Designing a nanobody against bovine VWA7

The target is von Willebrand factor A domain-containing protein 7 (VWA7) from Bos taurus.

Target sequence, possibly a single domain: ASSLSFVLDTTGSMGEEINAAKIQARHIVEQRRGTPMEPTQYVLVPFHDPGFGPVFTTSDPDSFWQQLNEMHALGGGDEPEMCLSALELALLHTPPLSDIFVFTDASPKDAFLTNRVESLTQERRCRVTFLVTEDPSRAQGRARREVLSPLRFEPYEAVALASGGEVIFTEDQYIQDVAAIVGDSIADLVTLPL

Starting nanobody, numbered sequentially rather than by an antibody scheme: QLQLVESGGGLVQPGGSLRLSCAASGFTFSYYGMAWVRQPHGKGLEYIATISGSGSRTYYSDSVKGRFTISRDNAKNTLYLQMNSLKPEDTAMYYCATPRYFIGGYEDYKGQGTQVTVSS

The predicted pose of the binder on its target:
Amino acid sequence: ASSLSFVLDTTGSMGEEINAAKIQARHIVEQRRGTPMEPTQYVLVPFHDPGFGPVFTTSDPDSFWQQLNEMHALGGGDEPEMCLSALELALLHTPPLSDIFVFTDASPKDAFLTNRVESLTQERRCRVTFLVTEDPSRAQGRARREVLSPLRFEPYEAVALASGGEVIFTEDQYIQDVAAIVGDSIADLVTLPL
Amino acid sequence: QLQLVESGGGLVQPGGSLRLSCAASGFTFSYYGMAWVRQPHGKGLEYIATISGSGSRTYYSDSVKGRFTISRDNAKNTLYLQMNSLKPEDTAMYYCATPRYFIGGYEDYKGQGTQVTVSS
Repeated sequence: ASSLSFVLDTTGSMGEEINAAKIQARHIVEQRRGTPMEPTQYVLVPFHDPGFGPVFTTSDPDSFWQQLNEMHALGGGDEPEMCLSALELALLHTPPLSDIFVFTDASPKDAFLTNRVESLTQERRCRVTFLVTEDPSRAQGRARREVLSPLRFEPYEAVALASGGEVIFTEDQYIQDVAAIVGDSIADLVTLPL
Repeated sequence: QLQLVESGGGLVQPGGSLRLSCAASGFTFSYYGMAWVRQPHGKGLEYIATISGSGSRTYYSDSVKGRFTISRDNAKNTLYLQMNSLKPEDTAMYYCATPRYFIGGYEDYKGQGTQVTVSS
């Protein structure tokens, strides 16, 4: 049994990322419907400034798609965001041996959780893939006073590595294509012998 | 106590090479990514290279890509920057940095720096 689990940044700049998650979900659901590899559970955890959650869990792929379809990017928030808190919550609700996809354009506000989340991915045996629509080399925050470190994404790299996943940096115009490619790869893996 | 001590700077002619070192202590070095950051006199900070805690991922700014190489030796708690094909524009104070995480964000801790001067 496996889950399709999404951790979504819903701040105001995330319209393309929410659309990418919908496309990825649709590809996986369509490819697996009626097969032994169909996910038995779908998990969604939104996050934003200042909060995260609630968790949404369903066994019905159509309800999951509808939940995603109704999501909207909210107004702008400060960078960074509560990504690792949301991921921890998703890990607690995702069946073992599942893939978790994280969509964000921001570094984590809660990076002190990095070691805890790493341990949880290994304990739960979940693979975590981050789809990040940001250039890690960008030095200027939205507020002029803010200088951004490229090390700000290191927590995502650490969690991905510990889980056997990866961090993919991309741009808004490509995120939907990237998410589709990643989703096709996951669908192929789940369809092959488990 | 967390400490980062840079060394290896100096005066070099254009086209020359230098290797900077950063000795780290007071924390578990291999758990944290590291960066080299430079500041030309009277100008802002520029992050020029980063390396993940394991060493598996690196990043370079366009200004140094192809000329500088970041590396680390986790057994020696030391970060390195190999600088080749140096230009006068590379003249700056060079710092190594590591993130410190706290609720609400992070802040990079930097050492005292080492001066690199490229002039004929």

Every structure and outcome here comes from computational prediction, with nothing measured in an assay.

The first candidate makes the swap R57H, which our calculations indicate is neutral toward complex formation. Histidine is shorter than arginine and mostly uncharged, but the nanobody cannot be placed reliably on the target with either. The starting design remains the incumbent, the best design so far.

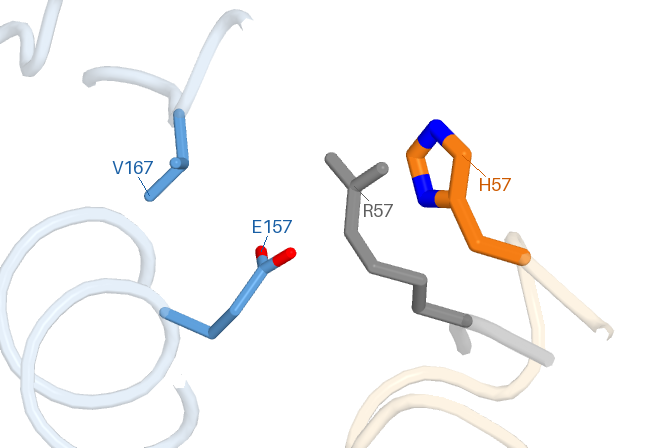
The R57H swap near target Glu157 and Val167, with the old side chain gray, the new one orange and target residues blue. Here and below, any dashes link polar atoms that lie close in one sampled model; the description keeps to bonds found in a majority of the models.

With T50Y, the binder is predicted to perform as poorly as the incumbent. Trading a small threonine for a large aromatic ring yields no dependable binding mode, so the swap is dropped.

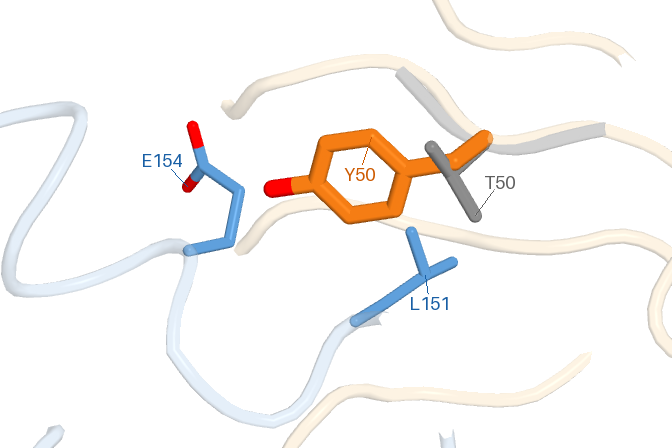
T50Y with target Leu151 and Glu154, the old binder laid onto the new pose.

With I103S and Y106W introduced, predicted affinity stays low. One position becomes small and polar while the other gains a larger ring, yet the docking remains uncertain. Neither swap is kept.

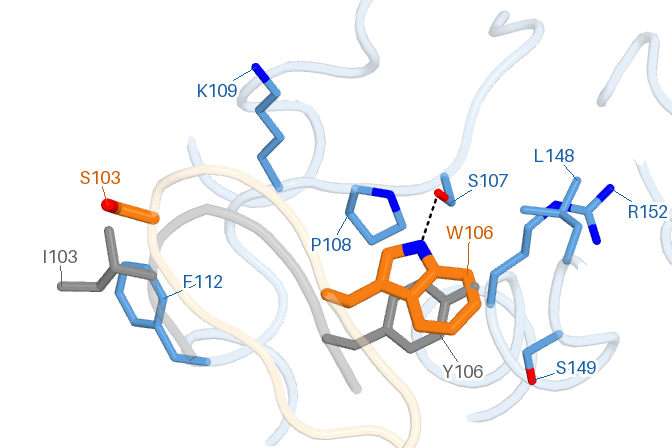
I103S and Y106W among target residues including Lys109, Phe112, Ser149 and Arg152.

When R100S and I103W go into the incumbent, modelled binding is essentially unchanged. Removing a positive charge and adding a broad aromatic surface still gives no trustworthy contacts, and the starting design stays.

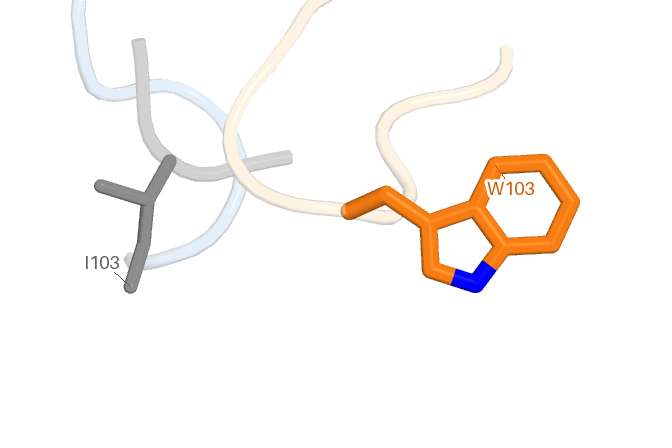
I103W, with the old binder laid onto the new pose and no target residue close enough to draw.

The calculations indicate that S52T neither favors nor disfavors the complex. Threonine adds just a methyl group to serine, and the binder's placement is still unresolved. This swap is set aside too.

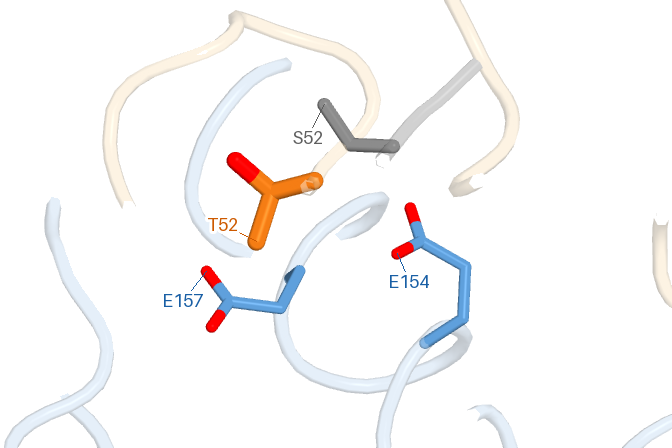
S52T beside target Glu154 and Glu157.

The candidate carrying S56Y is predicted to perform about as poorly as the incumbent, although it does take over as the new incumbent. Neither version docks convincingly, so binder Tyr56 is carried forward without evidence that its ring adds a contact.

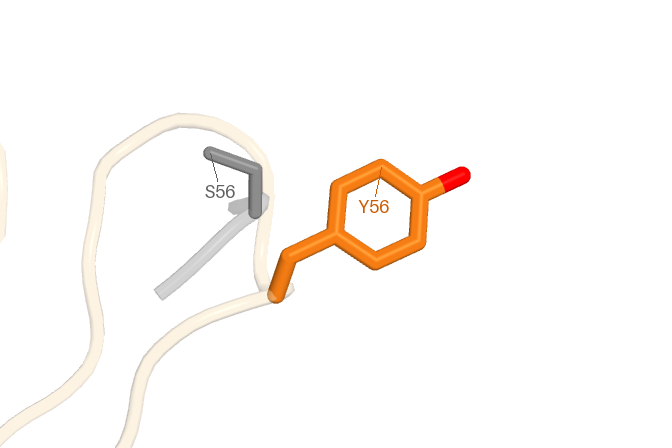
S56Y, with no target residue near enough to show.

With G53W and Y56S introduced, computed affinity holds at the same poor level. Putting tryptophan in place of a flexible glycine while undoing the previous swap leaves no reliable interface to interpret. The incumbent keeps Gly53 and Tyr56.

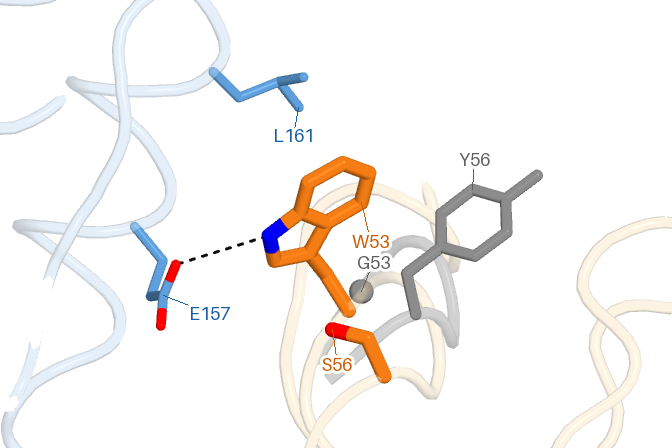
G53W and Y56S with target Glu157 and Leu161.

When Y31K, T50M and S52R are introduced together, predicted binding improves, and all three are carried forward. Where the previous design had no settled position, this one has a defined site on the target's helices and an adjoining loop. Binder Lys31 forms a salt bridge with target Glu118 and a hydrogen bond to target Asn115. Binder Met50 rests against target Pro150 and Leu151, while binder Arg52 lies along target Glu157 and forms a salt bridge with it.

The chemistry is complementary: long, positive side chains reach acidic residues, and a flexible, nonpolar methionine covers a hydrophobic patch. That may be why the short, neutral Thr52 and the more rigid Tyr50 did nothing for the binder earlier. Those swaps were tried alone, however, and these three arrive together, so none can claim the gain for itself.

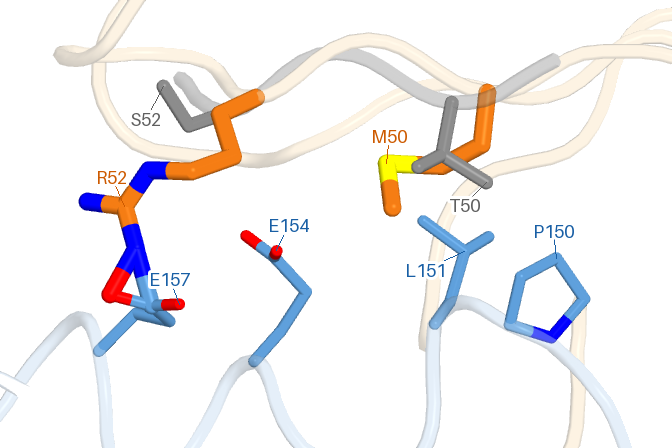
T50M and S52R with target Pro150, Leu151, Glu154 and Glu157.

Our calculations find F102T with Y106W roughly neutral toward complex formation. Binder position 102 only grazes target Phe112, whether it holds phenylalanine or threonine. Binder Trp106 keeps the tyrosine's packing against target Ser149, Leu151 and Arg152 and adds Ala111, but loses the hydrogen bond to Ser149. Elsewhere, binder Tyr47 and Arg57 gain contact with target Leu148 and Leu192 respectively, and binder Thr58 makes a backbone hydrogen bond with target Leu194. The added contacts bring no clear net benefit, and the incumbent stands.

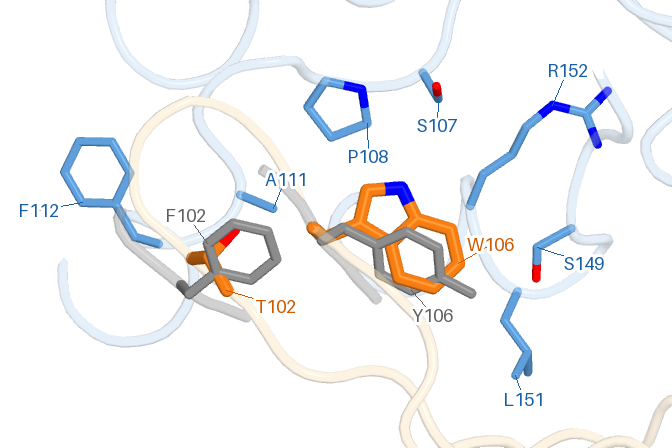
F102T and Y106W among target residues including Ala111, Phe112, Ser149 and Leu151.

With R52S, G105V and Y106W, the binder is predicted to underperform the incumbent by a wide margin. It loses its defined placement, in which binder Arg52 paired with target Glu157 and binder Gly105 shared a backbone hydrogen bond with target Lys109. Since Trp106 was tolerated in the previous candidate, suspicion falls on the other two swaps. Serine cannot replace the salt bridge, and valine may distort a backbone shape that glycine allows, but their effects cannot be separated. All three are discarded.

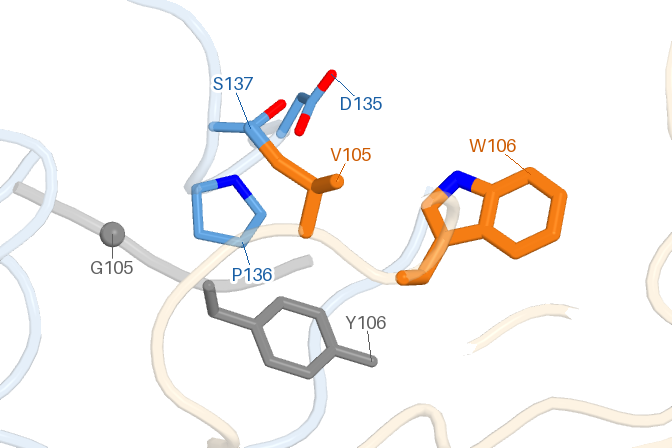
G105V and Y106W with target Asp135, Pro136 and Ser137, the old binder laid onto the new pose.

With M50T and Y56S introduced, predicted affinity falls, and the docking again becomes uncertain. In the incumbent, Tyr56 has no consistent contact with the target, whereas Met50 covers target Pro150 and Leu151. The likelier cause is therefore threonine being too short and polar for that patch, though the pair does not isolate it. Both reversions are rejected.

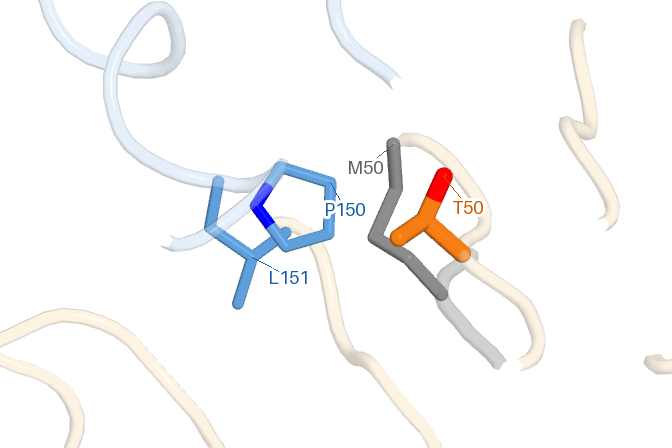
M50T beside target Pro150 and Leu151.

When G53Y enters the incumbent, modelled binding is left about the same. The glycine had no steady partner, and the new ring reaches target Leu161. Binder Tyr47 also gains contact with target Leu148, and binder Tyr56 hydrogen-bonds to target Glu157. In exchange, binder Lys31 loses its links to target Asn115 and Glu118, and binder Ile103 comes away from target Phe112. Gains and losses appear to cancel, and Gly53 stays.

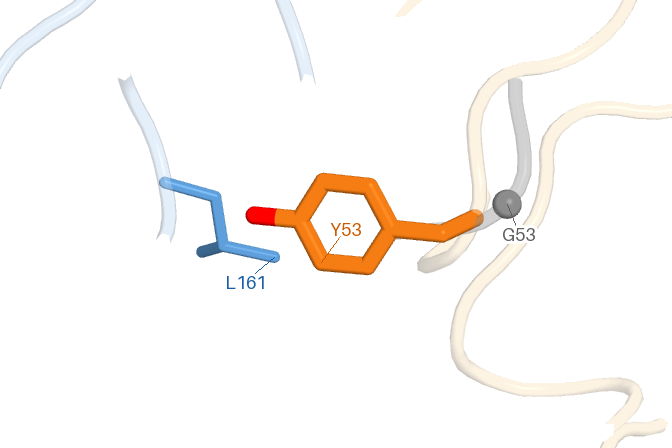
G53Y beside target Leu161.

The calculations indicate that Y101V with I103F favors complex formation, and this candidate becomes the incumbent. Binder Tyr101 sat against target Ala111, Thr114 and Pro155, while the smaller valine just brushes target Ala111, Phe112 and Thr114. Binder Ile103 leaned on target Phe112, but Phe103 has no consistent contact. Binder Lys31 also loses its hydrogen bond to target Asn115, and binder Tyr106 gives up its hydrogen bond to target Ser149 and its packing with target Leu151. These thinner contacts do not explain the improvement.

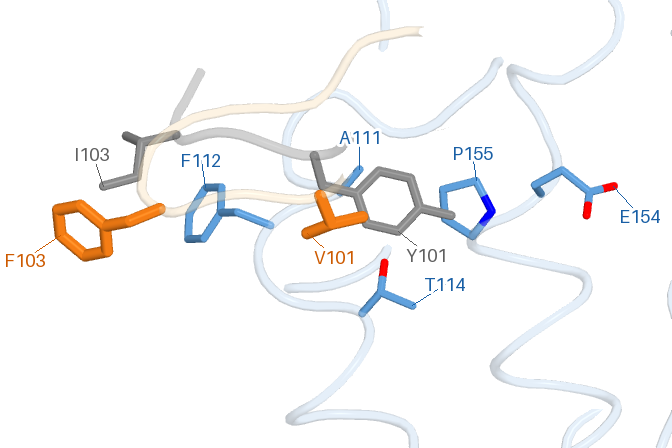
Y101V and I103F with target Ala111, Phe112, Thr114, Glu154 and Pro155.

The candidate with G104M and D108S is predicted to perform far below the incumbent, and no longer has a reliable binding mode. Binder Asp108 had hydrogen-bonded to target Ser149 and pressed against target Leu151, contacts that a shorter serine may not reach. Binder Gly104 only skimmed target Phe112, but methionine could crowd that spot or restrict the binder's loop. Either swap could be responsible, and neither is kept.

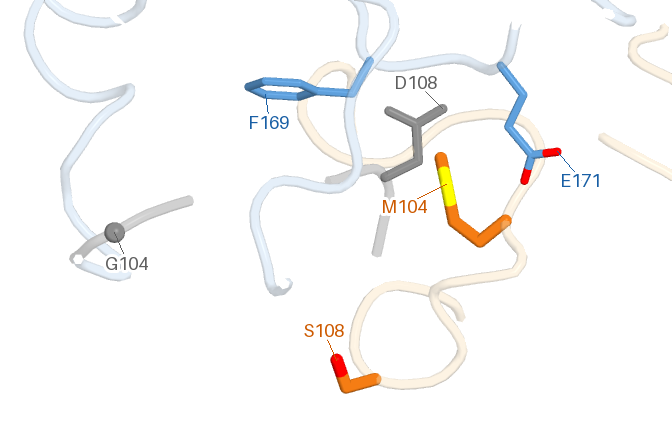
G104M and D108S with target Phe169 and Glu171, the old binder laid onto the new pose.

With V101Y and G104S introduced, predicted affinity probably falls. In place of valine's light touch, the restored tyrosine fits against target Ala111, Thr114, Glu154 and Pro155 and hydrogen-bonds to the backbone of Glu154. Binder Ser104 loses the glycine's faint contact with target Phe112. The contacts alone do not account for a decline, but the result fits a preference for valine at 101, glycine at 104, or both. The incumbent is retained.

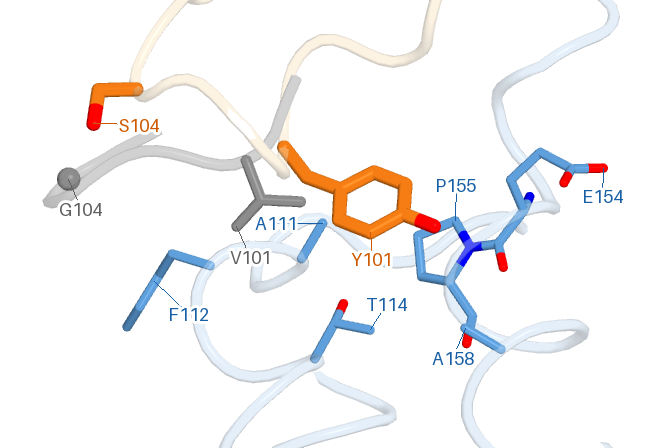
V101Y and G104S among target residues including Ala111, Phe112, Thr114, Glu154 and Pro155.

The best design overall carries Y31K, T50M, S52R, S56Y, Y101V and I103F. It is predicted to bind far better than the starting nanobody, although its modelled interface is still weak.

Final sequence: QLQLVESGGGLVQPGGSLRLSCAASGFTFSKYGMAWVRQPHGKGLEYIAMIRGSGYRTYYSDSVKGRFTISRDNAKNTLYLQMNSLKPEDTAMYYCATPRVFFGGYEDYKGQGTQVTVSS

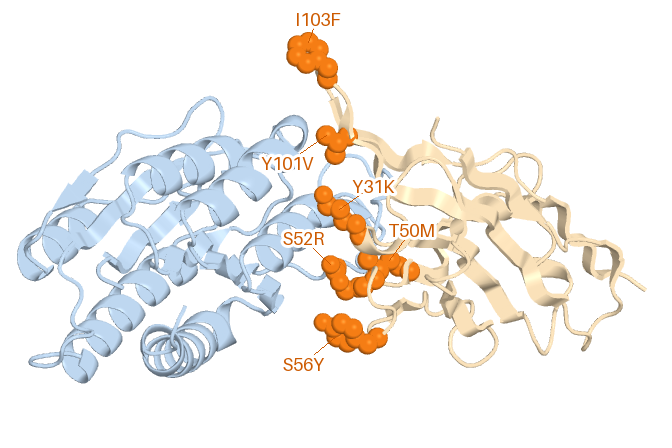
The final complex, with the target pale blue, the binder pale orange and side chains that differ from the start as orange spheres.

For this target, the predictions favor a binder that covers the hydrophobic patch at target Pro150 and Leu151 and offers positive charges to the site's glutamates. On the binder, that means a flexible, nonpolar methionine at 50, an arginine at 52 for target Glu157, and a lysine at 31 for target Glu118, a set whose benefit was seen together. Unchanged binder residues complete the interface. Aromatic Tyr47 and Tyr59 meet target Pro150 and nearby loop residues, compact Ala35 and Pro99 meet target Leu151, the backbone of Gly33 hydrogen-bonds to target Glu154, and Asp108 supplies a polar partner for target Ser149.

The predictions also favor binder Val101 and Phe103 as a pair, for reasons the contacts leave unclear. They argue against shortening binder Met50, Arg52 or Asp108 and against adding side chains at Gly104 or Gly105, though each of those warnings comes from combined swaps. Larger aromatic residues at binder positions 53, 101 and 106 add contacts, but the candidates that introduce them show no gain in predicted binding.